# Editing a minibinder against an Actinomycetes NAD(P)-binding oxidoreductase

The starting design is a 63-residue minibinder that lays its fourth strand along a strand of the target and rests its first helix against a target helix. The target is an NAD(P)-binding oxidoreductase from Actinomycetes, possibly a single domain of it. All structures and binding changes here are computational predictions, and none has been checked by measurement.

Target sequence: MILAIRSMDAAKEAGVDRYVMVSYLRARAGHGVATDDPFYPYIESKKAADEHLRGSGLDYTILAPDVLSLDEPTGRIDRVIVPADRTTVPRADVAAVAAAVLTDPTTIGRTIGFRAGGTPIAEAIHG

Starting binder: GWVDDIKRALVKRLKAIFESETPTTEVYYLDTDPPHRLRLISKEDLKTGMGILIITLQKVPPN

The predicted pose of the binder on its target:
Amino acid sequence: MILAIRSMDAAKEAGVDRYVMVSYLRARAGHGVATDDPFYPYIESKKAADEHLRGSGLDYTILAPDVLSLDEPTGRIDRVIVPADRTTVPRADVAAVAAAVLTDPTTIGRTIGFRAGGTPIAEAIHG
Amino acid sequence: GWVDDIKRALVKRLKAIFESETPTTEVYYLDTDPPHRLRLISKEDLKTGMGILIITLQKVPPN
């Protein structure tokens, strides 16, 4: 996670126009992971990186997929806030989302939570 | 069009990065007007979701 923050600082100095970062849907304030859970340091690091990026002044988009799966891509997602039960999204669909937001300026300054779903990616991310 | 071809190539490359266990930094120059530099930064095993994937886009500066 230190690498992500250094990358943000370097990108700001270099004048990068678009910064897209893949995070995790449940890496938010109130995530409910217990402090003694082995996952706690990881989820807090994701949360901290997101917070740094939001305050950076970069034209950023944070992609927050739920659990990545090995399933075949469908080209379709649902945007979500944080569903109670864990959901999944094919990792190849996450790659497609990243490509789509890179060239869609309506996604600047947004965190896009998502999972596998029924809406075509270009439509789902547009804002 | 060529914009769609670049997006398709990007998706293919990002999928390969998600399947890799080796950190990468890749830089591509996009033949746009103005030209852009695309940077892909991957750290750690993205297959498990325990990593960092960063994509940046920047206009190429004048000479």

Binder L53, I55, L57 and K59 hydrogen-bond through their backbones to the target strand running from D17 to V22. At the start of the binder strand, G49, M50 and G51 meet target F39, Y42 and K46. Binder L10, V11, L14, K15 and F18 cover the alanine-rich target surface from R91 to A99.

Each step edits the binder, starting from the best design so far.

## Step 1: L10I

Binder L10, in the first helix, rests on target A99. With L10I, the binder is predicted to bind far worse, and the edit is dropped.

The variant has no reliable pose, so its contacts are unknown. Isoleucine is the same size as leucine but branches next to the backbone, which may suit both the helix and this flat surface less well.

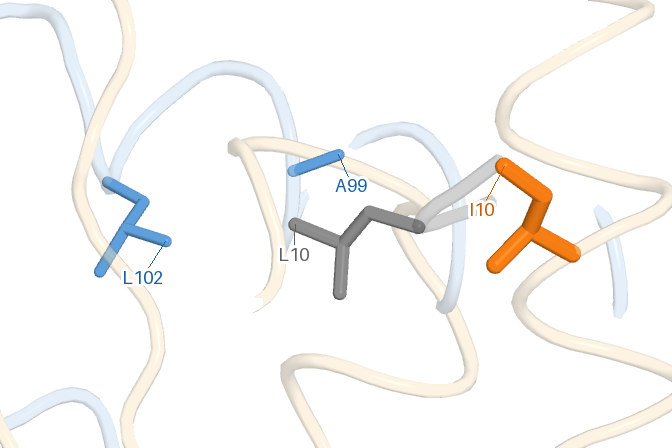
L10I laid onto the earlier pose near target A99 and L102, with the old side chain gray, the new one orange and target residues blue. Here and below, any dashes link polar atoms that lie close in one sampled model; some don't hold up in repeat predictions, and the text doesn't count them.

## Step 2: I54Y and K59N

On the fourth strand, binder I54 lies against target Y19, and K59 makes a backbone hydrogen bond to target D17. This variant's predicted affinity drops steeply, so neither edit is kept.

No dependable complex emerges. Tyrosine may crowd the strand pairing, and asparagine removes a positive charge near an aspartate, but the effects cannot be separated.

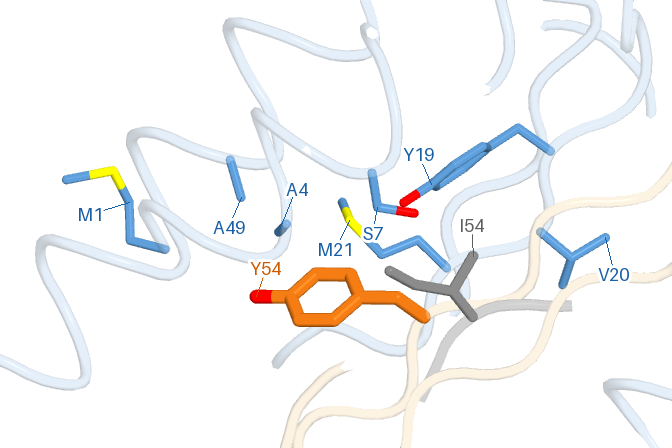
I54Y with target residues including A4, S7, Y19 and M21.

## Step 3: I55V

Binder I55 pairs its backbone with target V20 and touches V20 and L102 with its side chain. With I55V in place, predicted binding stays about level, and isoleucine remains.

Valine keeps the backbone bond and the L102 contact but no longer packs against V20. Elsewhere, binder I6 reaches target L102 and binder I52 leaves target M1. The preserved strand pairing probably matters more than the missing carbon.

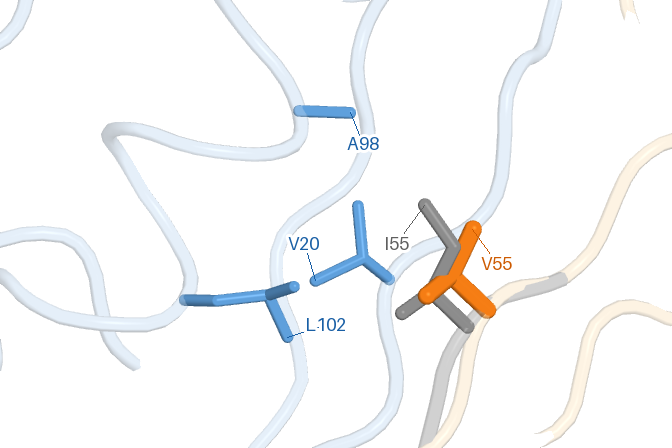
I55V beside target V20, A98 and L102.

## Step 4: L10A and Q58R

Binder L10 covers target A99, while binder Q58 hydrogen-bonds to the backbone of target A14 and lies against G15 and V16. The modelled binding of this pair is far weaker than that of the best design so far, and both edits are discarded.

The variant cannot be placed with confidence. Alanine removes most of a hydrophobic side chain, and arginine may not reproduce glutamine's hydrogen bond. Either could be responsible.

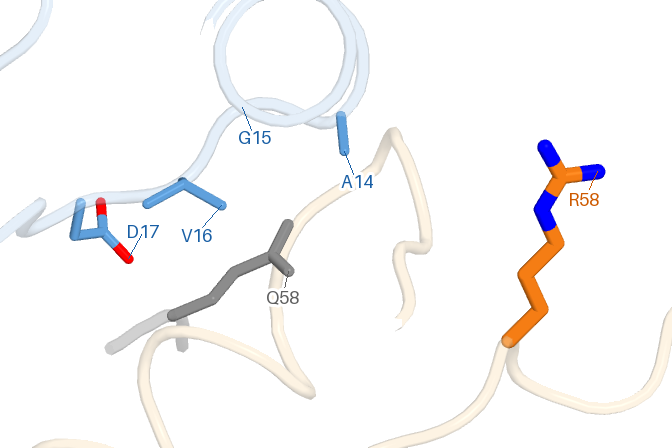
Q58R laid onto the earlier pose beside target A14, G15, V16 and D17.

## Step 5: E21R

Binder E21, in the first strand, has no lasting contact with the target. The E21R variant is predicted to bind more tightly and becomes the best design so far.

Arginine makes no steady contact either. Binder Q58 gains a hydrogen bond to the backbone of target G15, and binder I52 leaves target M1. Reversing the charge might act through overall electrostatics or the binder's fold, but the contacts offer no clear explanation.

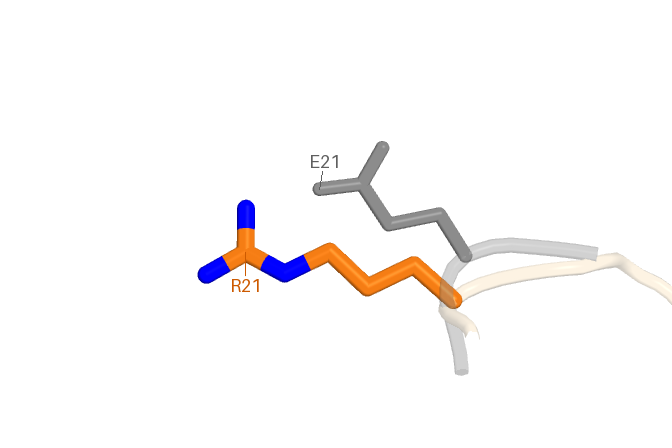
E21R, with no target residue near enough to be drawn.

## Step 6: L10V

Binder L10 now touches both A98 and A99 of the target. For L10V, predicted binding moves sharply downward, so leucine stays.

There is no trustworthy pose to inspect. Valine, like isoleucine, branches beside the backbone, which suggests that this position needs leucine's shape as well as its hydrophobicity.

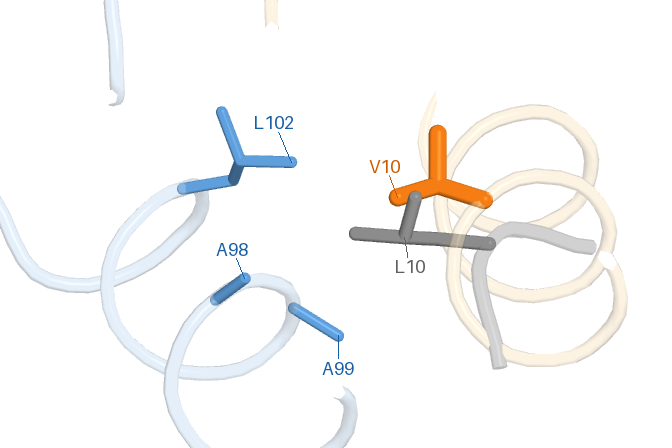
L10V near target A98, A99 and L102.

## Step 7: L14M and D45N

Binder L14, in the first helix, sits on target A95, whereas D45 in the third strand has no steady target contact. With these edits, the binder is expected to bind better, and both are carried forward alongside E21R.

M14 touches target A98 as well as A95, while N45 still makes no lasting contact. Flexible methionine may spread better over the small alanines. D45N also removes a negative charge, however, and neither edit can take the credit alone.

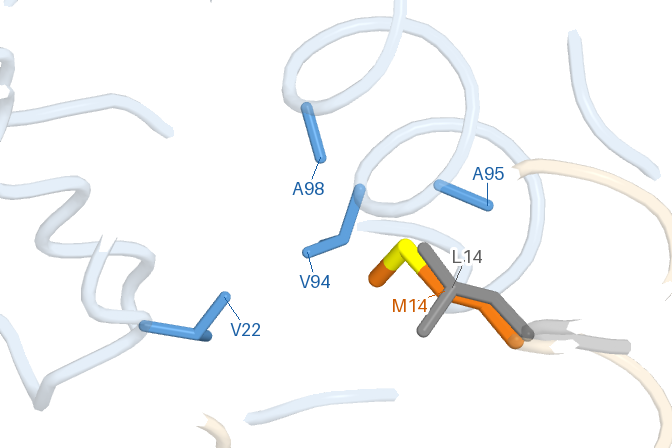
L14M among target V22, V94, A95 and A98.

## Step 8: L57K

Binder L57 pairs its backbone with target D17 and R18 and leans on target L102. Computed affinity for L57K is greatly decreased, and the edit is set aside.

No convincing pose is found. A likely reason is that lysine brings a charge to a hydrophobic contact, close to the positive target R18.

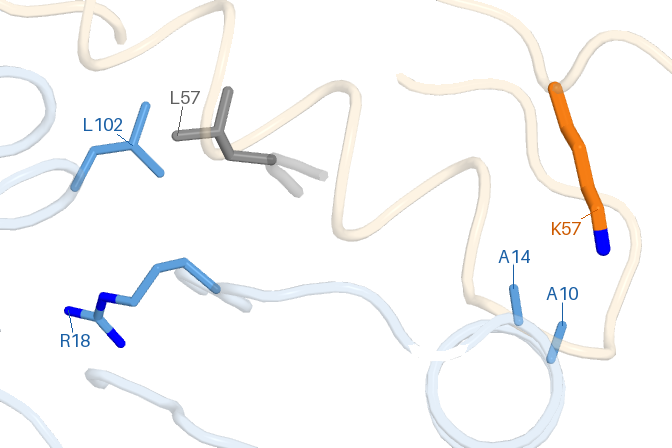
L57K laid onto the earlier pose near target A10, A14, R18 and L102.

## Step 9: L57I

This edit replaces the same binder leucine, which contacts target D17, R18 and L102, with its isomer. With L57I in place, predicted binding falls, and leucine is retained.

Isoleucine keeps those contacts, but its neighbours adjust. Binder I55 loses target L102, Q58 loses its bond to target G15, and V3 leaves target T103. Binder K7 gains T103 and F18 gains target V94, evidently without compensating. The different branching may disturb how the strand settles.

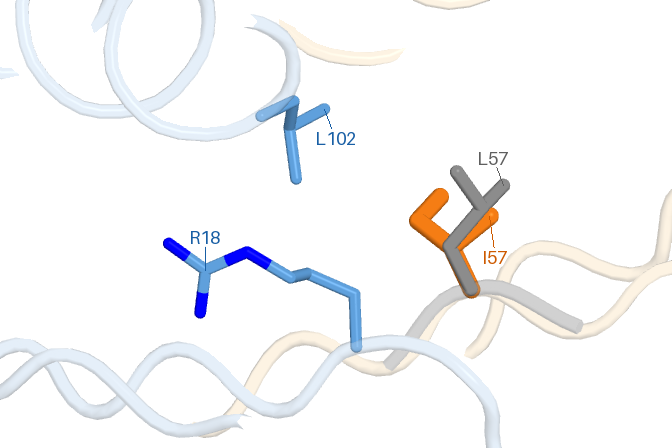
L57I beside target R18 and L102.

## Step 10: L38V and Q58I

Binder L38, in the third strand, only grazes target L102. Binder Q58 hydrogen-bonds to the backbones of target A14 and G15 and touches V16. The double variant's modelled binding is weaker than that of the best design so far, so it goes no further.

V38 remains marginal, and I58 lies against A14, G15 and V16 without hydrogen bonds. Binder K59 gains a salt bridge to target D17, while binder F18 loses its backbone bond to target R91. Losing glutamine's polar bonds is a plausible cost, though L38V may contribute.

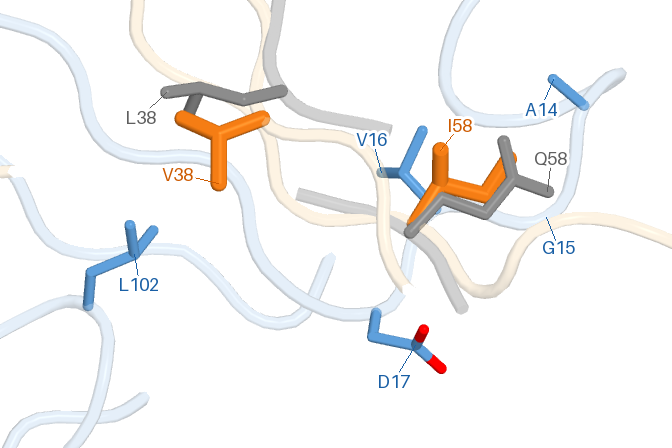
Q58I and L38V with target A14, G15, V16, D17 and L102.

## Step 11: T56M

Binder T56, on the fourth strand, faces target V16 and Y19. The T56M variant is predicted to bind about as tightly as the best design so far and is not adopted.

Methionine keeps both contacts and extends to target A11. There seems to be room for a longer side chain here, but little reward for filling it.

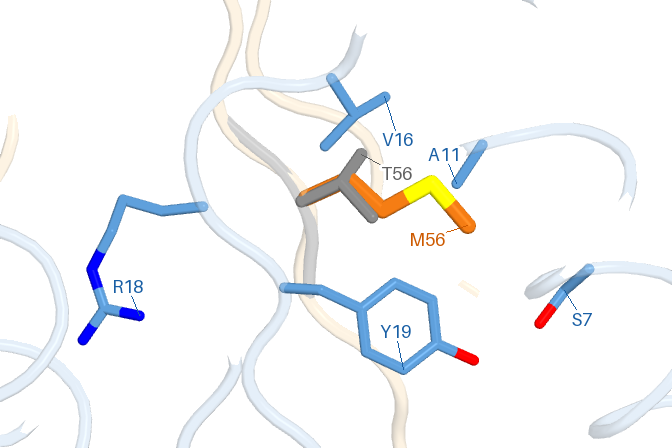
T56M with target residues including A11, V16 and Y19.

## Step 12: M50E

Binder M50 rests against target F39 and Y42 and makes a backbone hydrogen bond to Y42. For M50E, the predicted direction is strongly upward, making this the best design so far.

E50 touches only Y42, and the pose shifts. Binder W2 now lies against target V22, L68 and R91. Meanwhile, binder V3, K7 and L10 give up target T103, A99 and L102, respectively.

The gain probably comes from this rearrangement, since position 50 itself touches less. Glutamate may release the strand end from aromatic F39 and allow the helix to settle with its tryptophan in the interface.

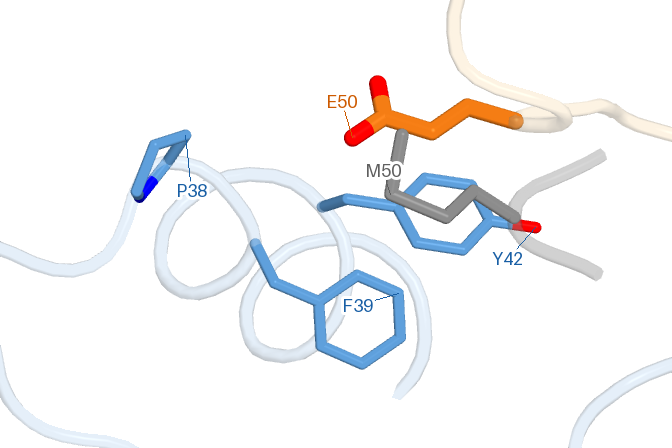
M50E beside target P38, F39 and Y42.

## Step 13: L57H

In the new pose, binder L57 still pairs with target D17 and R18 and touches L102. With L57H, the binder ends up binding far worse in the prediction, and the edit is rejected.

Histidine preserves the local contacts, but the pose moves and binder W2 loses target V22, L68 and R91. Binder V11 and M14 move onto target A95. A flat, polar ring may sit differently on L102, with consequences across the interface.

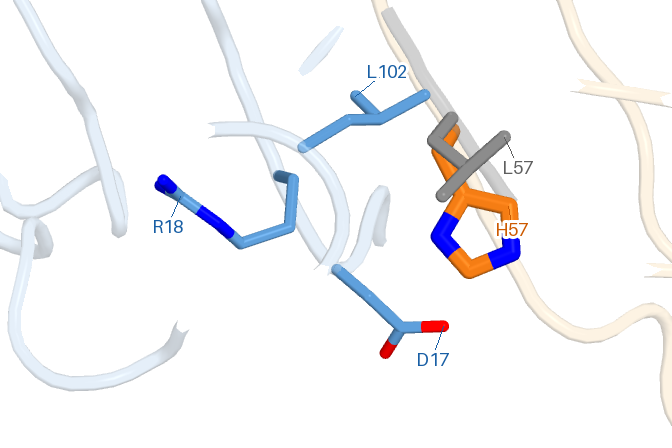
L57H near target D17, R18 and L102.

## Step 14: L10M and E50D

Binder L10 now covers target A95 and A99, and binder E50 touches target Y42. Predicted affinity for this variant is much lower, so both original residues stay.

Its placement is too uncertain to read. The earlier edits at position 10 make L10M a suspect, but aspartate's shorter reach could also matter.

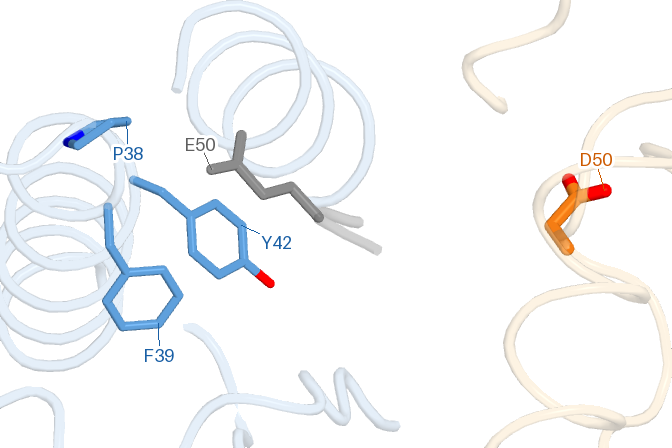
E50D laid onto the earlier pose beside target P38, F39 and Y42.

## Step 15: I41Q

Binder I41, in the third strand, touches target L3. With I41Q in place, computed binding is essentially unchanged, and the edit is not carried forward.

Glutamine hydrogen-bonds to target S7 instead, and binder T24 also loses L3. The polar bond appears to roughly offset the lost packing.

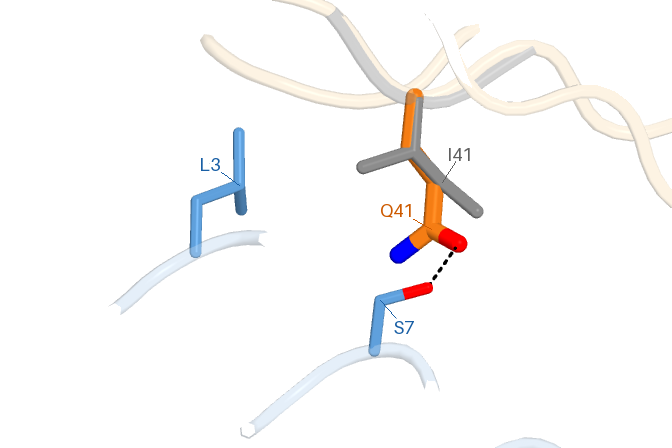
I41Q beside target L3 and S7.

## Step 16: L53V

Binder L53 meets target V22 through both backbone pairing and side-chain packing. The predicted binding of L53V is on par with that of the best design so far, which stays as it is.

Valine, well suited to strands, keeps both interactions. Binder I55 gains packing against target V20 while binder W2 loses V22, apparently an even trade.

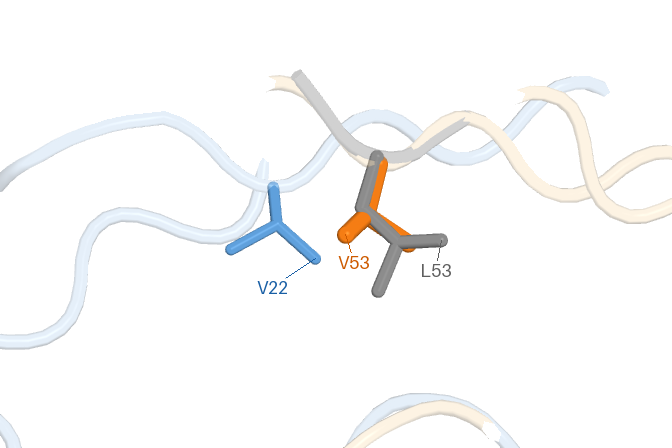
L53V against target V22.

## Step 17: E50H and I54M

Binder E50 touches target Y42, and binder I54 lies against target A4, Y19 and M21. This variant is predicted to bind far less tightly, and neither edit is kept.

M54 retains isoleucine's contacts, while H50 regains target F39 and the backbone bond to Y42. The pose shifts, binder W2 loses its target contacts, and binder V3, K7 and L10 recover those they gave up in step 12. This looks like a reversal of the M50E rearrangement, though I54M cannot be excluded as a cause.

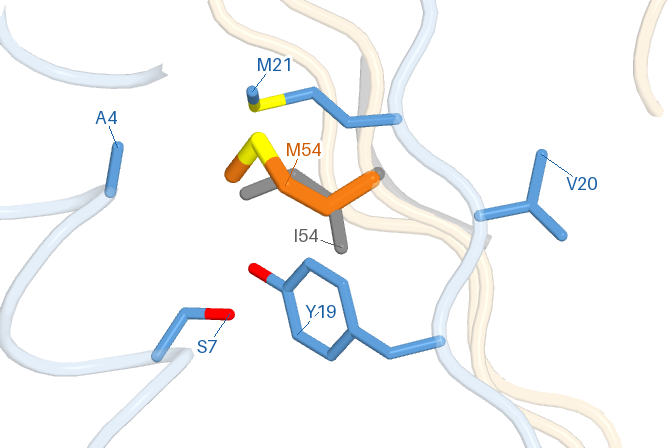
I54M with target residues including A4, Y19 and M21.

## The resulting design

The best design overall comes from step 12 and carries L14M, E21R, D45N and M50E. It is predicted to bind far better than the starting design, with a confidently modelled interface.

Final binder: GWVDDIKRALVKRMKAIFESRTPTTEVYYLDTDPPHRLRLISKENLKTGEGILIITLQKVPPN

The strand pairing persists, but the helix sits differently. Binder W2 covers target V22, L68 and R91, and binder D5 forms a salt bridge with R91. Binder I6, A9, L10, R13 and M14 follow the target helix, with M14 now on A99 and L102.

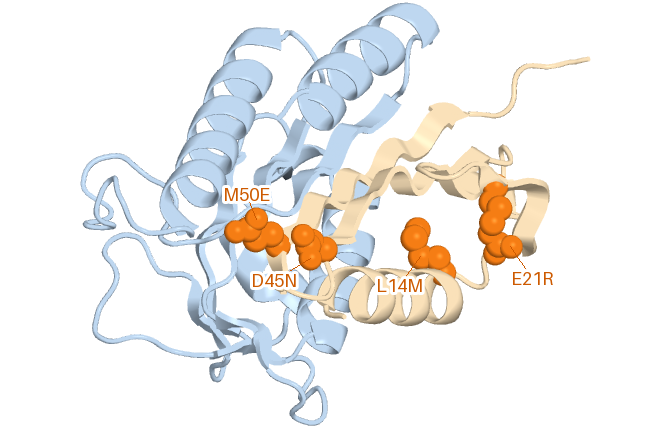
The final complex, with the target pale blue, the binder pale orange and side chains that differ from the start as orange spheres.

## What this target wants from a binder

The predictions favor a strand paired with target D17 to V22, together with a helix covering target R91 to L102. They favor leucine at binder positions 10 and 57. Even isoleucine is predicted to weaken binding at both, and valine at 10 and lysine or histidine at 57 are best avoided.

Glutamate at binder position 50 brings the largest predicted gain, in a pose that puts the binder's W2 into the interface. Arginine at 21 is favored for unclear reasons, and M14 with N45 is favored as a pair. Isoleucine at 54 and a hydrogen-bonding glutamine at 58 look worth keeping, although they are only replaced alongside other edits.

The predictions tolerate valine at binder position 53 or 55, methionine at 56 and glutamine at 41, each tried singly. Extra local contact alone does not ensure better predicted binding, so an edit is best judged by how the strand and helix sit together afterwards.